# A minibinder on a TfoX N-terminal domain

The surface covered in this case belongs to a TfoX N-terminal domain-containing protein from Rhodospirillales. It is a patchwork of strands and loops beside a helix, where aromatic rings and methionines lie among lysines and arginines. The binder is a helical miniprotein of 67 residues. Every structure and binding outcome described here is a computer prediction, not a measurement.

Target sequence: MLPSSFVGHVLDLLRPLGGVSARRMFGGYGLYKDGLMFALIAEDILYFKADTATEPSFRSAGMHPFTYRRRGRRTPVVMSYWEASPELFDDAEAMARWAARALDAAGRARKSGPTRPKPAPQNF

Starting binder sequence: GPLSPEEEAEVRRRAALRELAPLVERAKRTPGLRGLYEEITQAMLNGLDEETAREFIQIAKERLAEQ

Predicted structure:
């Protein structure tokens, strides 16, 4: 069914959430629930959607965001997806909790849109 | 009247799709990049959040600039 045993393993671990599917995209896989892409898999690494509300938890757990840096650039592109640490793969309950945080972050992101310079004074 | 948050998100997604169109035309001559742009476009049509879409678009722009 799935082209990678890693993706199947992740889906097995996330089964308690219900309704999680993988869709090939972006050179890897996007993980979806309820129409929300809350995680991605690239090169057998799992990353969870994060936002300003959840980033401190990822950081405190020693996780790092996905980055892309082409040769010769000083500043990488930093994505809002953070690597799930290896120990989560041995703890299905913890994995599910982190995935639930990612789903919450993805839901907030769908409603808010990206950060735009829209200063509060414009709304007076 | 005024747009709901969901309607505003849709407007922003469509604007991002318009930004992507010239990159898609350019990437058609680059086999590894054409598939990526097509996937981004399809994901955005399926409701991918705008922050994620812009991040993928920025990565695609960086890859294309290496050409």
């Amino acid at each position: 069914m799935l082209p990678s045993s890693f993706v199947g393993h992740v889906l097995d671990l996330l089964r308690p959430l219900g309704g999680v599917s993988a869709r090939r995209m972006f050179g890897g896989y996007g993980l979806y629930k309820d129409g929300l892409m809350f995680a991605l898999i690239a090169e057998d690494i799992l990353y969870f959607k994060a936002d300003t509300a959840t980033e401190p938890s990822f950081r405190s757990a020693g996780m790092h965001p996905f980055t892309y840096r082409r040769r010769g650039r000083r500043t990488p592109v930093v994505m809002s997806y953070w690597e799930a640490s290896p120990e989560l793969f041995d703890d299905a309950e913890a994995m599910a909790r982190w995935a639930a945080r990612a789903l919450d972050a993805a839901g907030r992101a769908r409603k808010s849109g990206p950060t735009r310079p829209k200063p509060a004074p414009q709304n007076f | 009247g005024p747009l709901s948050p969901e309607e505003e998100a849709e407007v922003r997604r469509r604007a991002a799709l318009r930004e992507l169109a010239p990159l898609v035309e350019r990437a058609k001559r680059t086999p590894g990049l054409r598939g990526l742009y097509e996937e981004i476009t399809q994901a955005m049509l399926n409701g991918l959040d705008e922050e994620t879409a812009r991040e993928f678009i920025q990565i695609a722009k960086e890859r294309l600039a290496e050409q």

At the outset, binder L36, I40 and F56 gather around target F26, while D49, E51 and T52 meet target K49. The binder's third helix continues past target M79 and S80 toward Y68 and R70. Each mutant is made from the baseline, the best design so far, and compared with it. Replacements are always in the binder.

## The face of helix 3

The first mutant combines E50P, E62A and A65G. Binder E50 rests on target P114, E62 lies against target Y68 and forms salt bridges with R70 and R73, and A65 grazes target R70. The predicted effect on binding is a wash, and the baseline stays. P50 only brushes target A109 and R110, G65 has no lasting contact, and A62 still meets target Y68 and R70. The lost salt bridges appear dispensable in this combination, perhaps because exposed ion pairs gain little over contact with water.

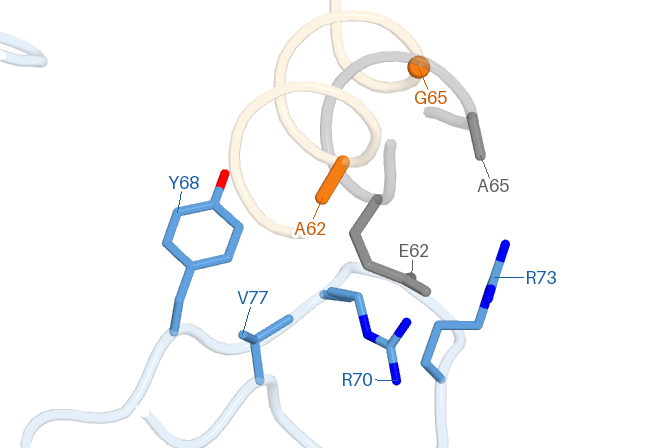
E62A and A65G near target Y68, R70 and R73, with old side chains gray, new ones orange and target residues blue. Dashes in these pictures mark polar contacts in a single prediction; the text goes by what most predictions agree on, which may be fewer bonds.

F56Y, I59Q and A65F come next. Binder F56 sits against target F26 and M79, I59 against target Y68, V77 and M79, and A65 at the edge of target R70. In the prediction, this set strongly disfavors binding and is dropped. No reliable binding arrangement emerges. Placing a hydroxyl and an amide in a greasy contact could be costly, since polar groups need partners once they leave water, but the replacements are not tested separately.

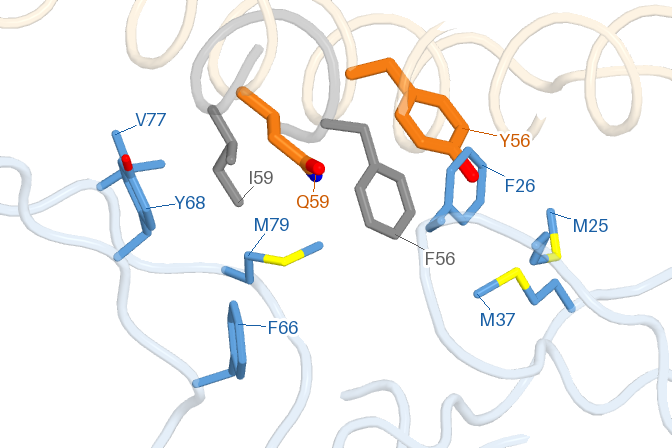
I59Q and F56Y, overlaid on the baseline pose, with target F26, Y68, V77 and M79.

Another mutant carries L48I, R54F and E62N. Binder L48 leans on target M37, R54 has no regular partner, and E62 pairs with target R70 and R73. Predicted binding moves downward, so the baseline stands. I48 keeps target M37, F54 skims target P117, and N62 touches target Y68 and R70 without salt bridges. Binder I59 also loses target V77, and E66 its hydrogen bond to target Y68, though R12 gains one to the backbone of target R110. Alanine at 62 gave up the same salt bridges harmlessly, so a wider loosening along the helix seems the likelier cause.

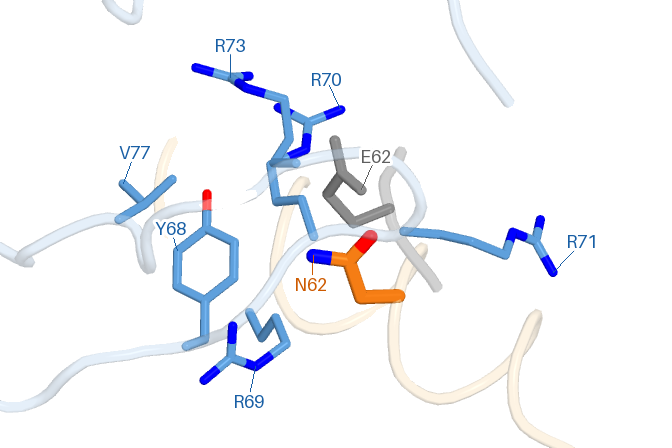
E62N beside target Y68, R70 and R73.

I59V shortens the side chain that meets target Y68, V77 and M79. For binding, the model indicates a probable wash, and I59 remains. Valine reaches the same target residues, while binder F56 adds a contact with target M25. The site apparently accepts either branched hydrophobic side chain.

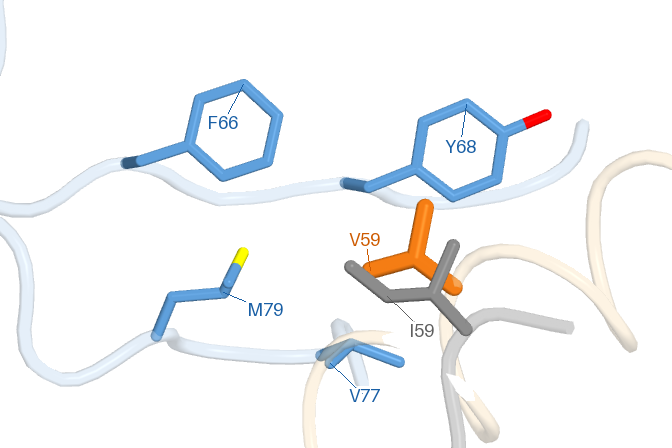
I59V among target Y68, V77 and M79.

## The approach to target K49 and S80

P5K, R54L and Q58R are introduced together. Binder P5 and R54 make no persistent contact with the target, while Q58 lies on target V77. The trio is expected to weigh heavily against binding and is set aside. The model cannot place this mutant with confidence. Added positive charge may be unwelcome on a surface rich in arginine, although the original contacts do little to explain so large a loss.

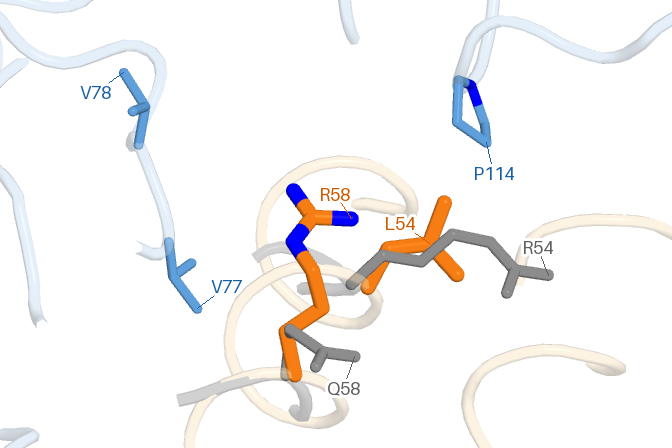
Q58R and R54L, overlaid on the baseline pose, near target V77, V78 and P114.

The next replacements are D49M, E50D and A65G. Binder D49 forms a salt bridge with target K49 and touches A109, E50 meets target P114, and A65 just reaches target R70. The computed direction of binding is steeply downward, and the baseline is unchanged. The complex has no dependable geometry. Since A65G was tolerated earlier, suspicion falls on the other replacements, especially the methionine, which cannot pair with lysine.

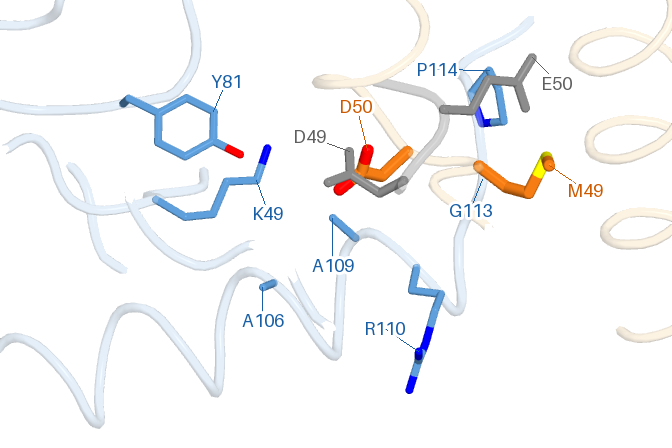
D49M and E50D with target K49, A109 and P114.

E55S alters a glutamate that lies along target M79 and S80 and hydrogen-bonds to both the backbone and side chain of S80. The result is a probable impairment of binding, so E55 stays. Serine retains target M79 but loses the bonds to S80. Binder E51 picks up a hydrogen bond to target S80, while I59 loses target M79. Serine is probably too short to bridge the distance that glutamate spans.

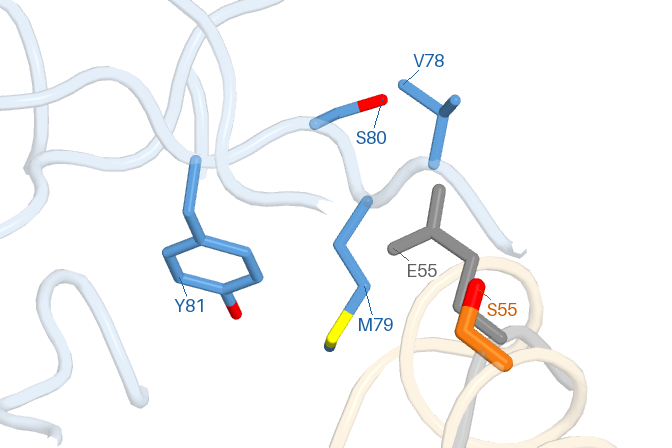
E55S beside target V78, M79, S80 and Y81.

L48M, D49E and F56A change the binder residues that touch target M37, K49 and the F26–M79 pair, respectively. Together they are predicted to disfavor binding sharply, and none is kept. No convincing bound structure results. Alanine could leave a hollow between the target's hydrophobic side chains, and glutamate, though still acidic, could overshoot the position that suits target K49. Their separate effects are unknown.

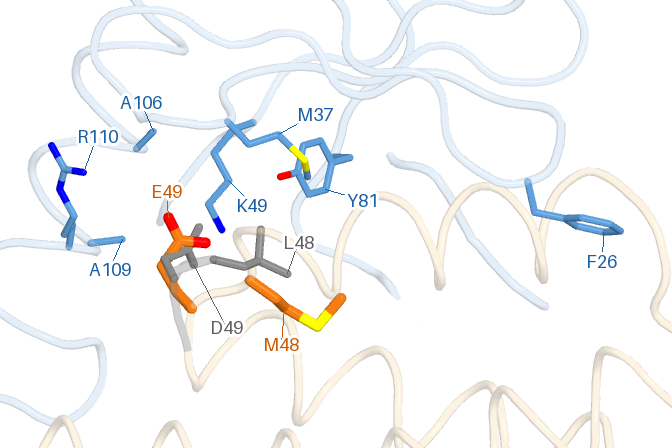
D49E and L48M near target M37, K49 and Y81.

In the mutant with N46S, E50G and F56W, the original residues brush target R23 and G35, rest on P114, and contact F26 and M79, respectively. Modelled binding declines, and the baseline holds. The placement on the target is uncertain. Tryptophan may be too bulky for this site, or glycine may fray the start of helix 3.

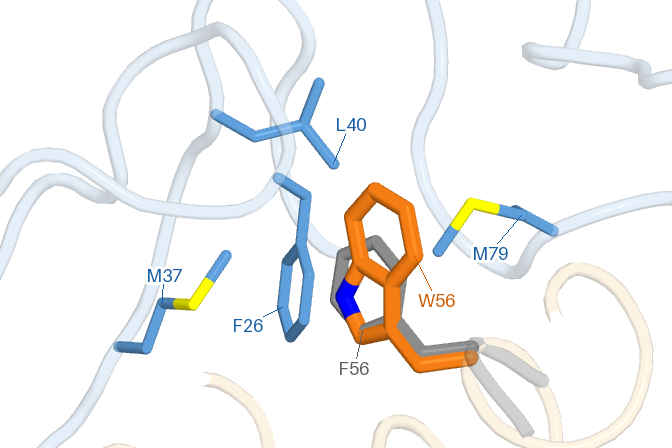
F56W among target F26, M37, L40 and M79.

## The rim of the interface

A9D changes an alanine in helix 1 that makes only glancing contact with target R110. The prediction for binding is a wash, and the replacement is not adopted. D9 does form a salt bridge with target R110. At this peripheral site, the attraction may merely repay the cost of shedding water and restraining a flexible arginine.

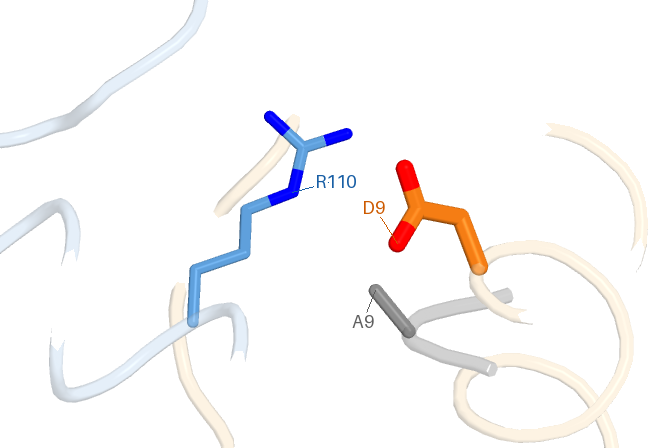
A9D beside target R110, with the old binder overlaid on the new pose.

E62W replaces the glutamate that lies on target Y68 and pairs with R70 and R73. On its own, it strongly disfavors binding in the model and is discarded. No trustworthy arrangement of the complex is found. Because alanine was tolerated here, the bulk of the indole ring is a more plausible cause than the missing charge.

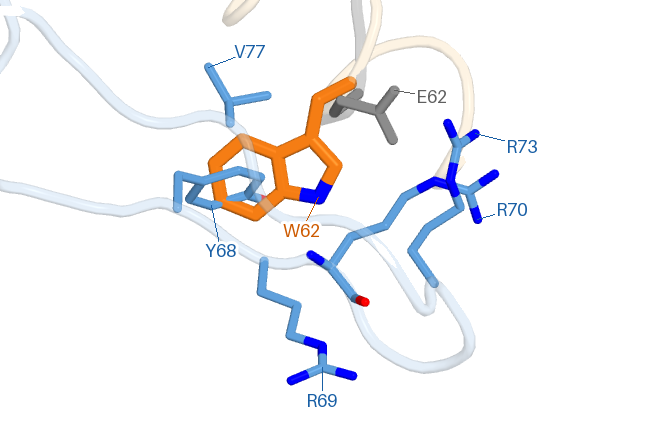
E62W, overlaid on the baseline pose, with target Y68, R70 and R73.

N46D alters the asparagine at the fringe of target R23 and G35. Predicted binding moves upward, and this mutant becomes the baseline. D46 forms a salt bridge with target R23, while binder E50 loses its contact with target P114. Aspartate has nearly the shape of asparagine, so it probably adds attraction to the basic surface while demanding little rearrangement.

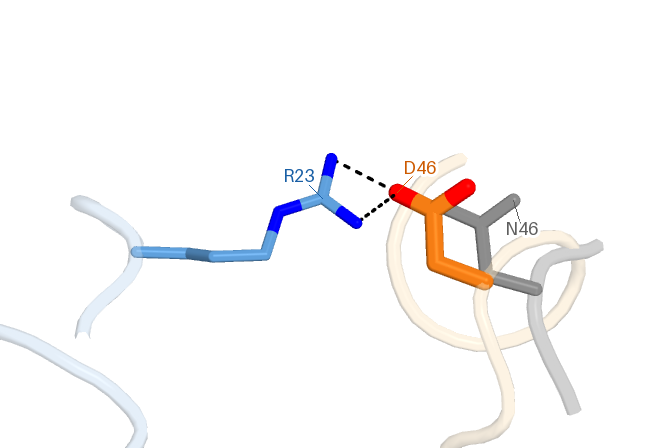
N46D next to target R23.

On this background come P5Y, E51Y and A65V. Binder P5 skims target K111 and S112, E51 pairs with target K49 and touches P114, and A65 grazes target R70. The forecast is a severe impairment of binding, and the N46D baseline remains. The model settles on no clear docking position. Exchanging a partner of target K49 for a large ring is a plausible cause, though the other replacements may contribute.

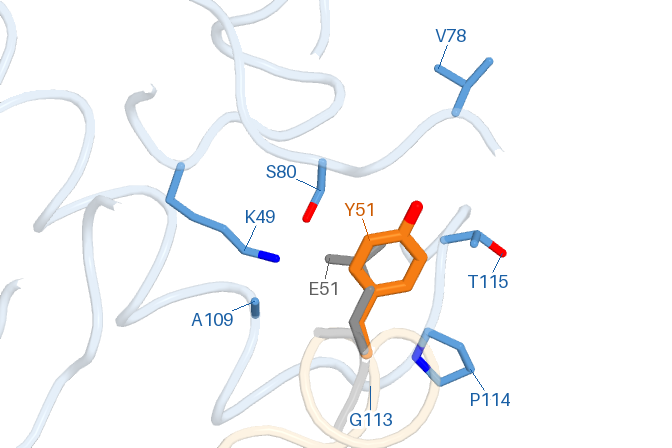
E51Y near target K49, S80 and P114.

## Target F26 and the surrounding polar contacts

A43E, F56L and R63Q form the next mutant. Binder A43 lightly touches target M25, F26 and Y32, F56 lies against target F26 and M79, and R63 rests on target Y68. The combination is predicted to favor binding greatly, and all three replacements enter the baseline.

The binder shifts on the target. L56 keeps target F26 and M79, E43 has no lasting partner, and Q63 only brushes target F26 and Y68. Binder L20 now reaches target F26, L36 makes a backbone-to-backbone hydrogen bond with it, and R13 meets target R110. Meanwhile, binder E39 lets go of target F26, and R12 loses its hydrogen bond to target S112. Leucine, smaller than phenylalanine but still hydrophobic, may let the binder seat better around the target's ring. The added negative charge and removed positive charge could also help, so the gain belongs to the set.

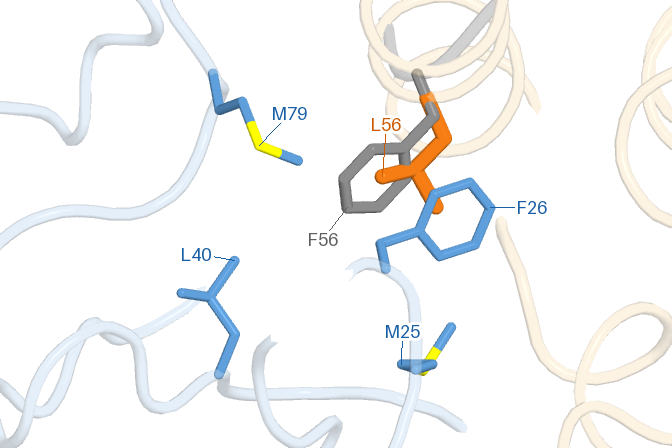
F56L with target M25, F26, L40 and M79.

L36K, E51Q and E55Q follow. Binder L36 touches target F26 and G27, E51 forms salt bridges with target K49 and R116, and E55 hydrogen-bonds to target S80. Computed binding moves in neither direction, so the baseline is retained. K36 preserves both contacts and the backbone bond to target F26. Q51 hydrogen-bonds to target K49 and S80, and Q55 to target S80 and the backbone of V78. Reach and hydrogen bonding seem to matter more than charge at 51 and 55, which also fits the loss with E55S.

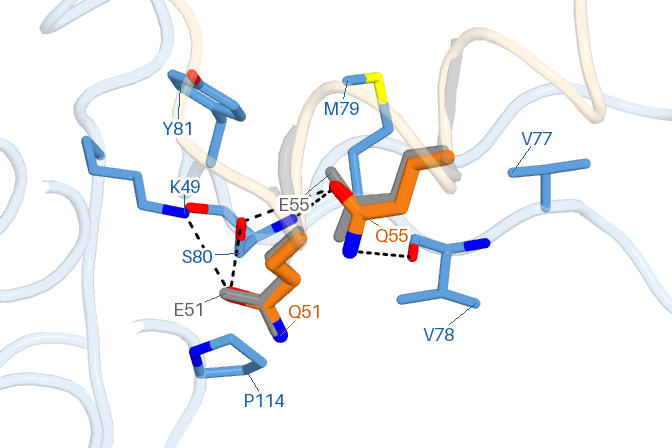
E55Q and E51Q with target K49, V78, M79 and S80.

Another set comprises R13M, L20V and E66L. Binder R13 lies against target R110 despite their like charges, L20 touches target F26, and E66 skims target Y68 and R71. Binding suffers a probable impairment, and the set is left behind. M13 still meets target R110 and L66 rests on target R71, but V20 no longer reaches target F26, and binder E51 loses target P114. Uncovering part of the F26 ring may outweigh any relief of charge repulsion.

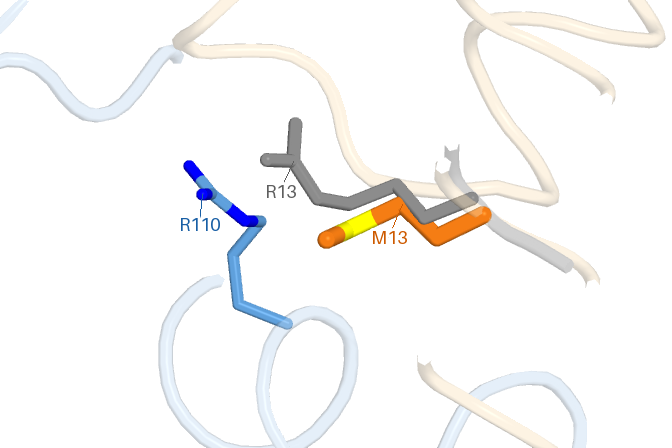
R13M beside target R110.

E39R reverses the charge of a residue that now forms a salt bridge with target R24. Its predicted influence on binding is neutral, and E39 stays. R39 only brushes target M1 and R24. The ion pair seems to contribute little, and arginine may be flexible enough to avoid the like charge.

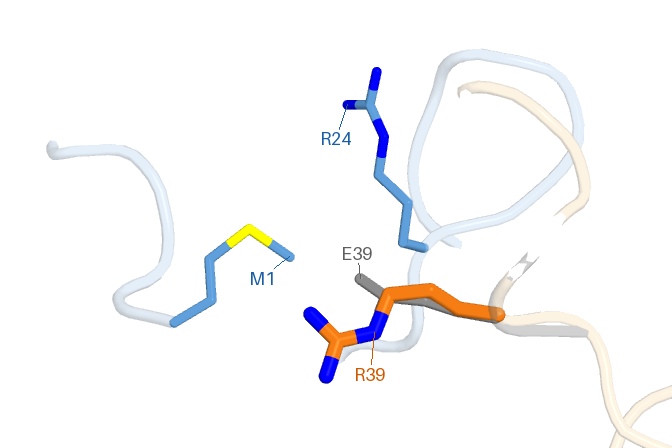
E39R near target M1 and R24.

E62R changes a glutamate that, in the present baseline, touches target Y68 and R70 and hydrogen-bonds to the backbone of R71. Expected binding stays level, and the baseline is kept. R62 retains only target Y68, while binder R54 comes near the like-charged target K118. Position 62 appears tolerant of charge, and a flexible arginine may escape the crowding suspected for tryptophan.

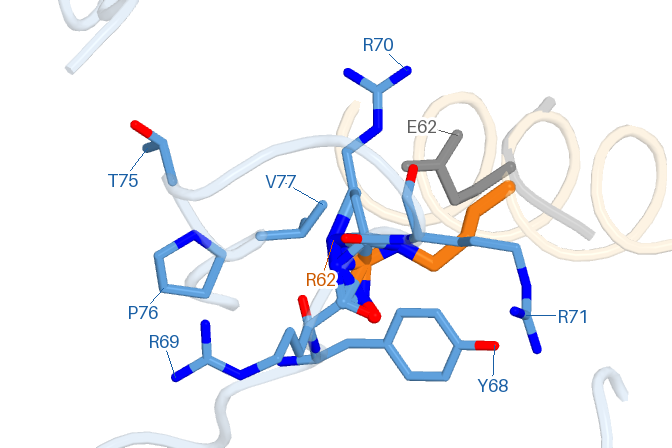
E62R with target Y68, R70 and R71.

## The assembled interface

The best design carries N46D together with A43E, F56L and R63Q. It is predicted to bind far better than the starting binder, and its interface is modelled with confidence. In this shifted arrangement, binder D46 makes a backbone hydrogen bond with target R110, and its earlier salt bridge to target R23 is no longer evident.

Final binder sequence: GPLSPEEEAEVRRRAALRELAPLVERAKRTPGLRGLYEEITQEMLDGLDEETARELIQIAKEQLAEQ

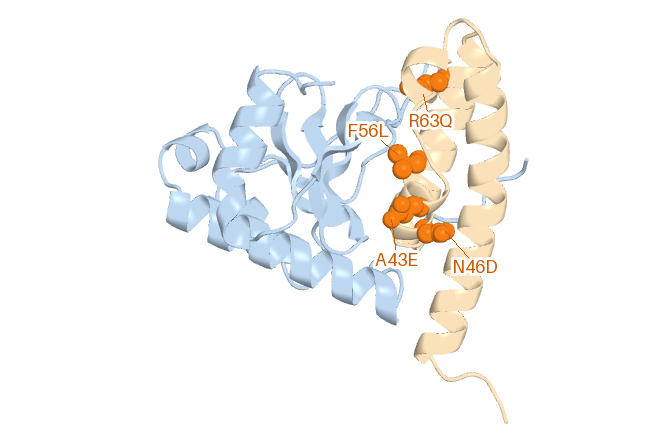
The final complex, with the target pale blue, the binder pale orange and side chains that differ from the start as orange spheres.

The predictions favor hydrophobic cover for target F26 and M79. Binder L20, L36, Y37, I40 and L56 surround target F26, and isoleucine or valine at 59 spans target Y68, V77 and M79. Leucine at 56 belongs to the best combination, whereas alanine, tyrosine and tryptophan appear only in poorer ones. Position 36 accepts lysine, with its backbone bond intact.

Beside this patch, the predictions favor keeping binder D49 and T52 against target K49, with long polar side chains, glutamate or glutamine, at 51 and 55 to reach target K49 and S80. Aspartate is preferred to asparagine at 46, whereas the charge at 9, 39 or 62 makes little difference. The clearest things to avoid are tryptophan at 62 and a side chain as short as serine at 55. Less certain, because they are seen only in combinations, are the penalties for replacing D49, shortening L20, or placing tyrosine at 51, arginine at 58 or a polar group at 59.